Designing a minibinder for staphylococcal single-stranded DNA-binding protein

How does a helix grip a β-sheet on which aromatic rings lie among hydroxyl groups and charges? The rings offer nonpolar surface to cover, but any polar group buried alongside them gives up water and needs a new partner. This is the problem posed by our site on the single-stranded DNA-binding protein of Staphylococcus. None of the binders here has been made or assayed, so all structures and binding effects are predictions.

The target sequence: MPLINQFQVTGTFSKPPHYFDASETPFITFSIKVKRNYHSKNDKPIYDFLSCKAFGATATYIHETCKEEDHVAITGQIQTRRFEYQGERRYATELVVSQLENFPL

The starting binder, 85 residues long: NEEDEGLDEGQKENLENVRLRDEIVEKYKEAKRLLKEARKDKGLAKLLRAKAVALLKKVFAFFFGGDDPEGFRRFVRNAENIAAQ

A model of the two together, with the target as the first chain:
């Protein structure tokens, strides 16, 4: 049985991406702000802030071409990562980006 | 911050995890600053490097997990090389 793990979203960079060039494989981490297709009770837009990362050539591409507030379409797979905060084990769900496309509004 | 209004518990947790990542990035920047300072101040070099390495351990554990001693040594070496530039 094939395994399926794929996401596709469009959104904006909420802050500049953070690029790490201190390893053998380039690594970049960033947040994508994604609007829901419905509004809150007060008729305000609702956003999700999605944690994203990329490696290798994709990381380099994002570093060279993307900045805060850019609009992008991203595709990849979803992973969890375990970490500790204040002595407590926590998990983050992250989007591992394999493809990214800039586009105008 | 109006963007945070009306968030459910899952959205609040996700946003907090983003903020934690940003804090970790600041620790990485501080570690590099300390390593640069350690190269300038022979009297404090060991202390400054030890502080930097402690910060880098937190950064490495956050992004890559903590169970890779060789990976961590490479991570520290790379940070030291950048600081020497």

Binder helix 1 runs across the target's strands, helix 2 brings three consecutive phenylalanines to the sheet, and helix 3 reaches the loop around target A22. Each mutant is made from the working design, the best so far, and compared with it.

1. Q: N14, in binder helix 1, hydrogen-bonds to the backbone of target F49. What does N14→M do?

A: Predicted binding stays about the same, so N14 remains. The methionine side chain cannot keep that hydrogen bond and rests against target D48 instead. The new packing may compensate for the lost bond.

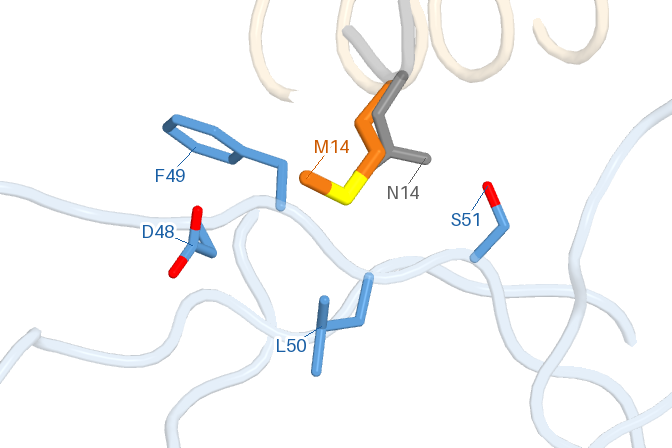
N14→M near target D48, F49, L50 and S51, with the old side chain gray, the new one orange and target residues blue. These views use one predicted model apiece and draw its polar contacts as dashes; a bond that most other predictions lack is treated as absent in the text.

2. Q: Binder L20, in helix 1, lies against target F83 and Y85. What comes of moving its branch point with L20→I?

A: The mutation is predicted to boost binding and joins the working design. Isoleucine keeps both aromatic neighbors and also reaches target R90, while binder R21 gains a hydrogen bond to target S51. Since leucine and isoleucine are isomers, the benefit probably comes from shape.

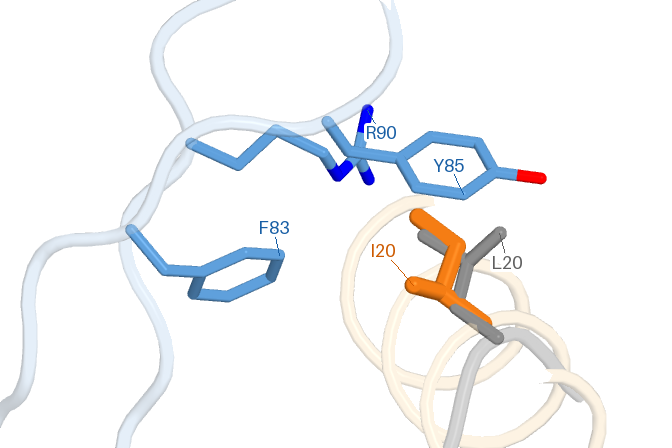
L20→I beside target F83, Y85 and R90.

3. Q: A79, in binder helix 3, has no lasting contact with the target. How does the larger side chain of A79→H fare?

A: It is predicted to be harmless but no help, and alanine stays. Histidine forms a hydrogen bond to the backbone of target D21, while binder R21 loses its bond to target S51. The two changes may offset each other.

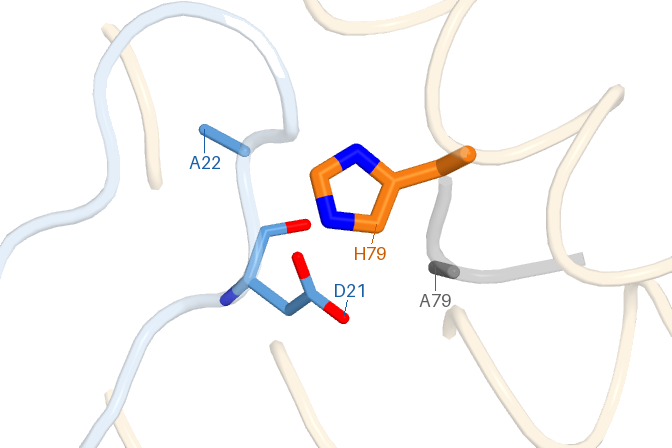
A79→H with target D21 and A22.

4. Q: Binder N78, also in helix 3, touches target S23 and hydrogen-bonds to it. What if N78→I makes it nonpolar?

A: Little changes in predicted binding, and the mutation is set aside. Isoleucine finds no stable partner on the target, and the bond from binder R21 to target S51 disappears too. Apparently neither interaction is essential here.

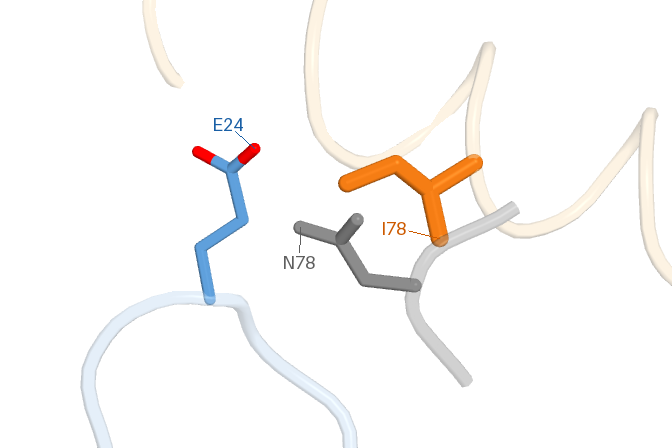
N78→I near target E24, with the old binder laid onto the new pose.

5. Q: From helix 1, binder R21 stretches over target T29 and F30. What is the effect of R21→Q, which is polar but uncharged?

A: It is predicted to diminish binding, so arginine is retained. Arginine hydrogen-bonds to target S31, S51 and the F30 backbone, whereas glutamine only grazes target T29 and R81, probably lacking the reach and donors for that network. Binder E16 also loses contact with target R90. New contacts from binder Q11 to the target Y47 backbone and from binder V18 to target S31 do not make up the difference.

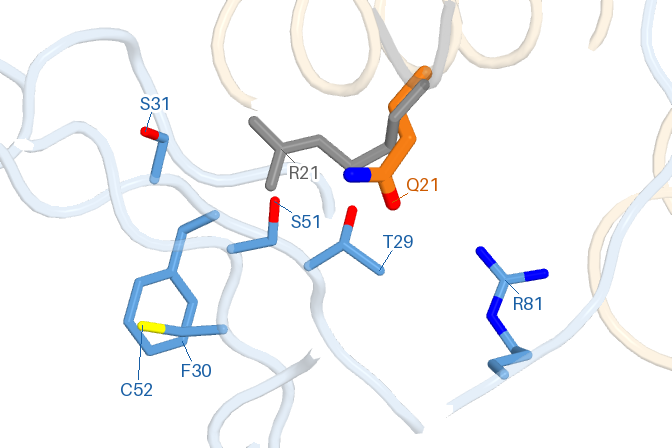
R21→Q among target T29, F30, S31, S51 and R81.

6. Q: Binder Y28, in helix 1, leans against target F20. What happens when Y28→D trades its ring for a short acid?

A: A large boost in binding is predicted, and this mutant becomes the working design. Aspartate still touches target F20 and adds a hydrogen bond to target H18, while binder R19 gains one to target Y85. A carboxylate is a good acceptor for a histidine NH, which may suit this spot better than a bulky ring does.

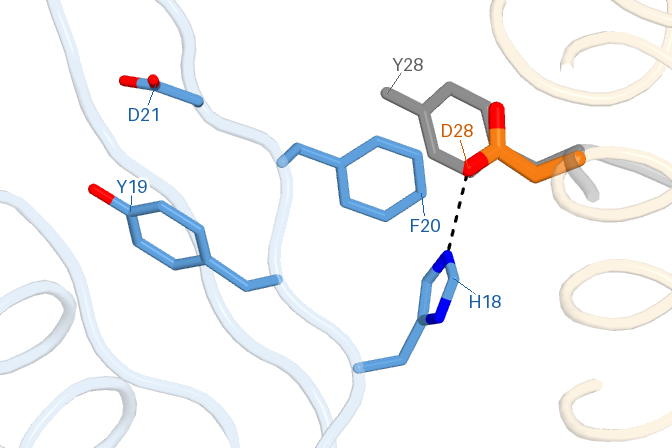
Y28→D alongside target H18, Y19, F20 and D21.

7. Q: I82, near the end of binder helix 3, just brushes target D21. Does I82→S matter?

A: The prediction is essentially unchanged, and I82 stays. Serine makes no persistent target contact, and binder R21 loses its bond to target S51. So light a touch on the loop seems to contribute little.

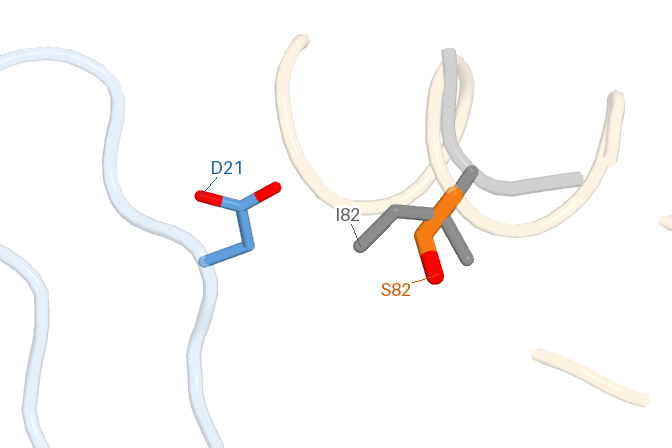
I82→S next to target D21.

8. Q: D28→E keeps the charge at binder position 28 and adds one methylene. What follows?

A: This is predicted to be very harmful, and the working design keeps D28. Glutamate still hydrogen-bonds to target H18 and touches target F20, so the contacts do not explain the drop. One possibility is that the longer chain makes them only in a strained geometry.

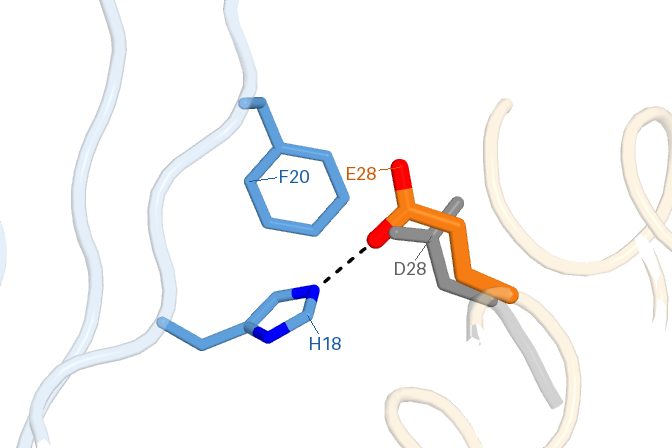
D28→E with target H18 and F20.

9. Q: Binder F62, in helix 2, sits against target R81 and F83. How does a different ring, F62→H, compare?

A: Histidine is predicted to diminish binding and is not kept. The hydrogen bond from this position's backbone to target R81 survives, as does contact with target F83, but the packing against R81 goes, along with binder R21's bond to target S51. A smaller, more polar ring probably covers this patch less well.

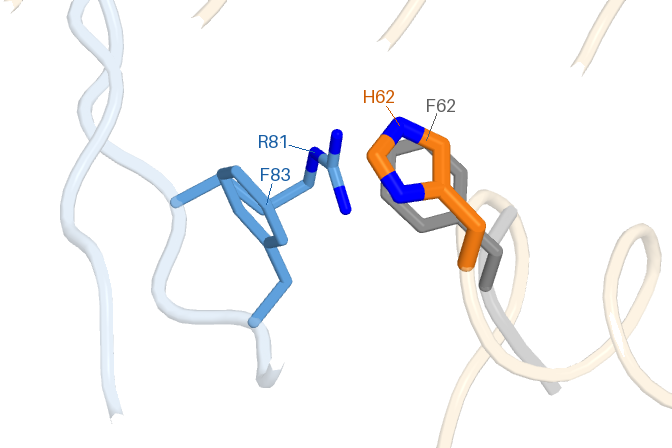
F62→H beside target R81 and F83.

10. Q: V18, in binder helix 1, only skims target S31, F49 and S51. What does the extra length of V18→M bring?

A: It brings no appreciable change in predicted binding, so valine remains. Methionine settles against target F49, L50 and S51, but binder R21 no longer lies against target F30. Filling this space may come at a neighbor's expense.

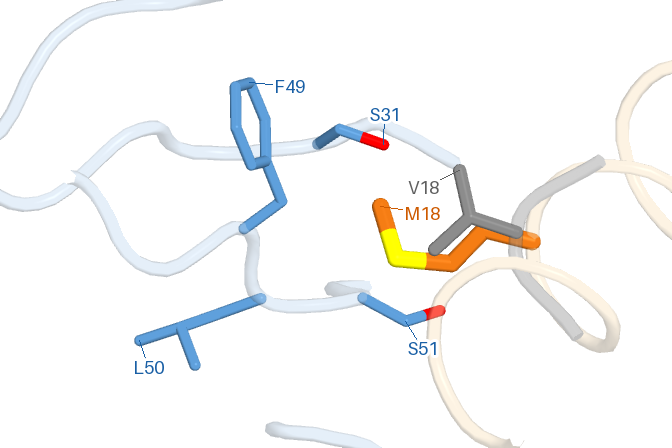
V18→M among target S31, F49, L50 and S51.

11. Q: Back in binder helix 3, what results from trimming one carbon with I82→V?

A: The mutation is predicted to be neutral and is left behind. Valine brushes target D21 just as isoleucine does. The bond from binder R21 to target S51 is lost, again without evident cost.

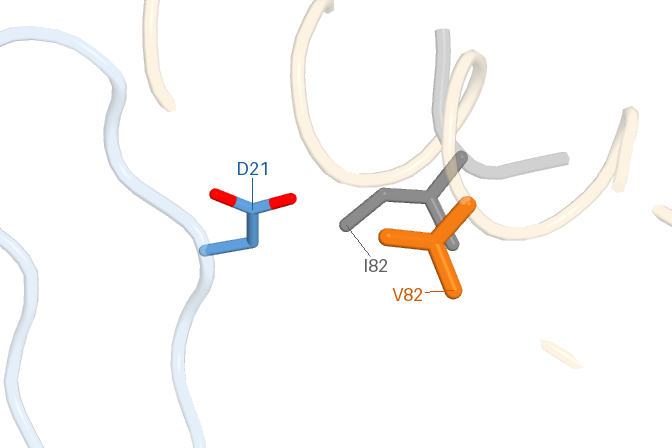
I82→V near target D21.

12. Q: Binder V25, in helix 1, touches target H18. What about adding a carbon with V25→I?

A: Predicted binding holds level, and V25 stays. Isoleucine contacts both H18 and T29 of the target, but binder R21 gives up its hydrogen bonds to target T29 and S51. Added packing may be balanced by lost polar contacts.

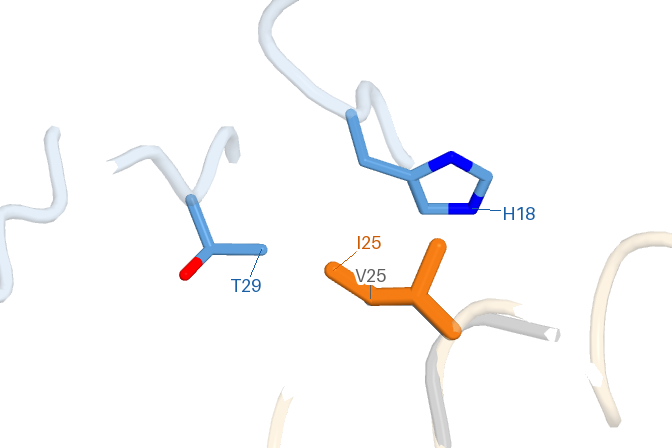
V25→I with target H18 and T29.

13. Q: D28→N preserves the size of binder residue 28 and removes its charge. How does this mutant do?

A: It is predicted to diminish binding sharply, so aspartate remains. Asparagine keeps the contact with target F20 but loses the hydrogen bond to target H18. Taken with the tyrosine and glutamate variants, this suggests that the position needs both a negative charge and a short reach.

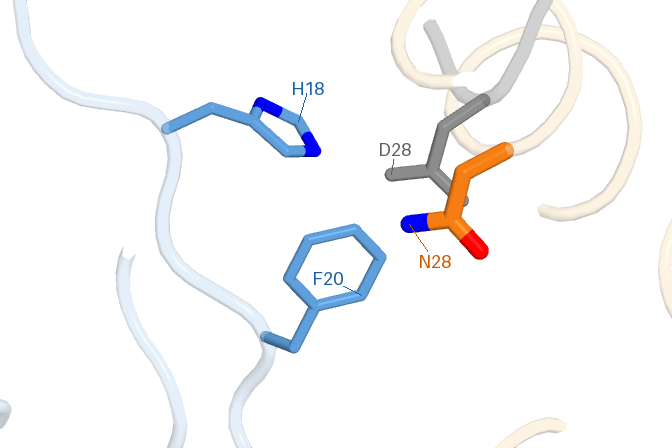
D28→N beside target H18 and F20.

14. Q: Binder R21 now hydrogen-bonds to target T29, S31, S51 and the F30 backbone. What does R21→P do?

A: Proline is predicted to be severely harmful and is rejected. No reliable bound arrangement emerges, so its contacts cannot be described. It lacks arginine's donors and has no backbone NH, so it probably both removes the network and distorts helix 1.

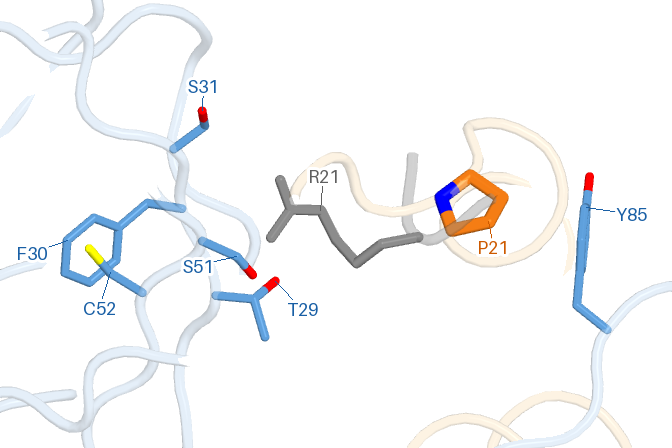
R21→P with target T29, F30, S31, S51 and Y85.

15. Q: With D28 now in the working design, what is the outcome of A79→H in binder helix 3?

A: This time it is predicted to be helpful, and it is carried forward. Where alanine has no regular partner, histidine rests against target A22. Elsewhere, binder K32 gains a salt bridge to target D21, and binder F64 and R74 meet target S23 and E24, respectively. Only Y28→D separates this background from that of mutant 3, so aspartate may seat the binder in a way that lets it engage more of this loop.

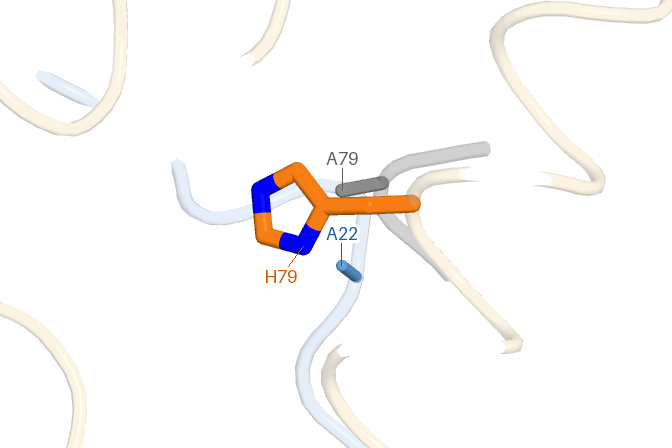
A79→H next to target A22.

16. Q: What happens if V18→A shortens the side chain at binder position 18, in helix 1?

A: The change is predicted to be harmless, with no gain, so V18 is kept. Of valine's faint contacts with target S31, F49 and S51, alanine retains only the last, and binder R21 loses its bond to that serine. With methionine also tolerated, size seems to matter little here.

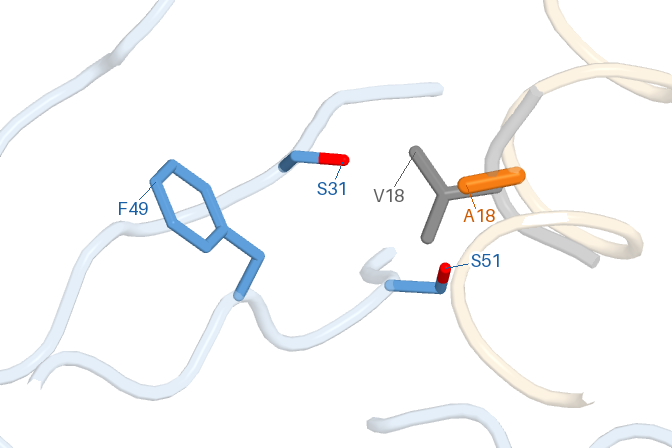
V18→A near target S31, F49 and S51.

The best design overall is mutant 15, which carries L20→I/Y28→D/A79→H. It is predicted to bind far better than the starting binder, and its interface is modelled with confidence.

Its sequence: NEEDEGLDEGQKENLENVRIRDEIVEKDKEAKRLLKEARKDKGLAKLLRAKAVALLKKVFAFFFGGDDPEGFRRFVRNHENIAAQ

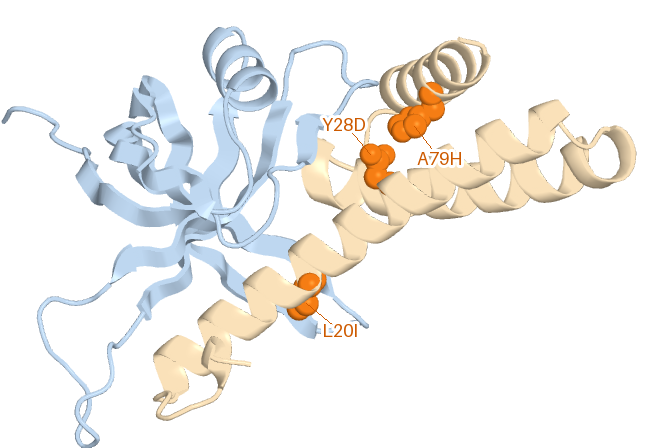
The whole final complex, with the target pale blue, the binder pale orange and the side chains of L20→I/Y28→D/A79→H as orange spheres.

What, then, does this target want from a binder? The predictions favor two polar anchors on binder helix 1: an arginine at position 21 to hydrogen-bond along target T29, F30 and S31, and an aspartate at position 28 to pair with target H18 beside F20. The arginine's further bond to target S51 appears dispensable.

Around these anchors, the predictions favor nonpolar cover for target F83 and its neighbors, with isoleucine over leucine at binder position 20 and phenylalanine over histidine at 62. Binder F63 and F64 cover target F20 and F27 in the model, though no mutant probes them. Histidine at binder position 79 is favored against the target's A22 loop once D28 is present.

Binder positions 14, 18, 25, 78 and 82 tolerate the mutations tried without predicted gain, even where packing is added. The changes to avoid are glutamine or proline at 21, histidine at 62, and a longer or uncharged side chain at 28, however conservative the mutation looks.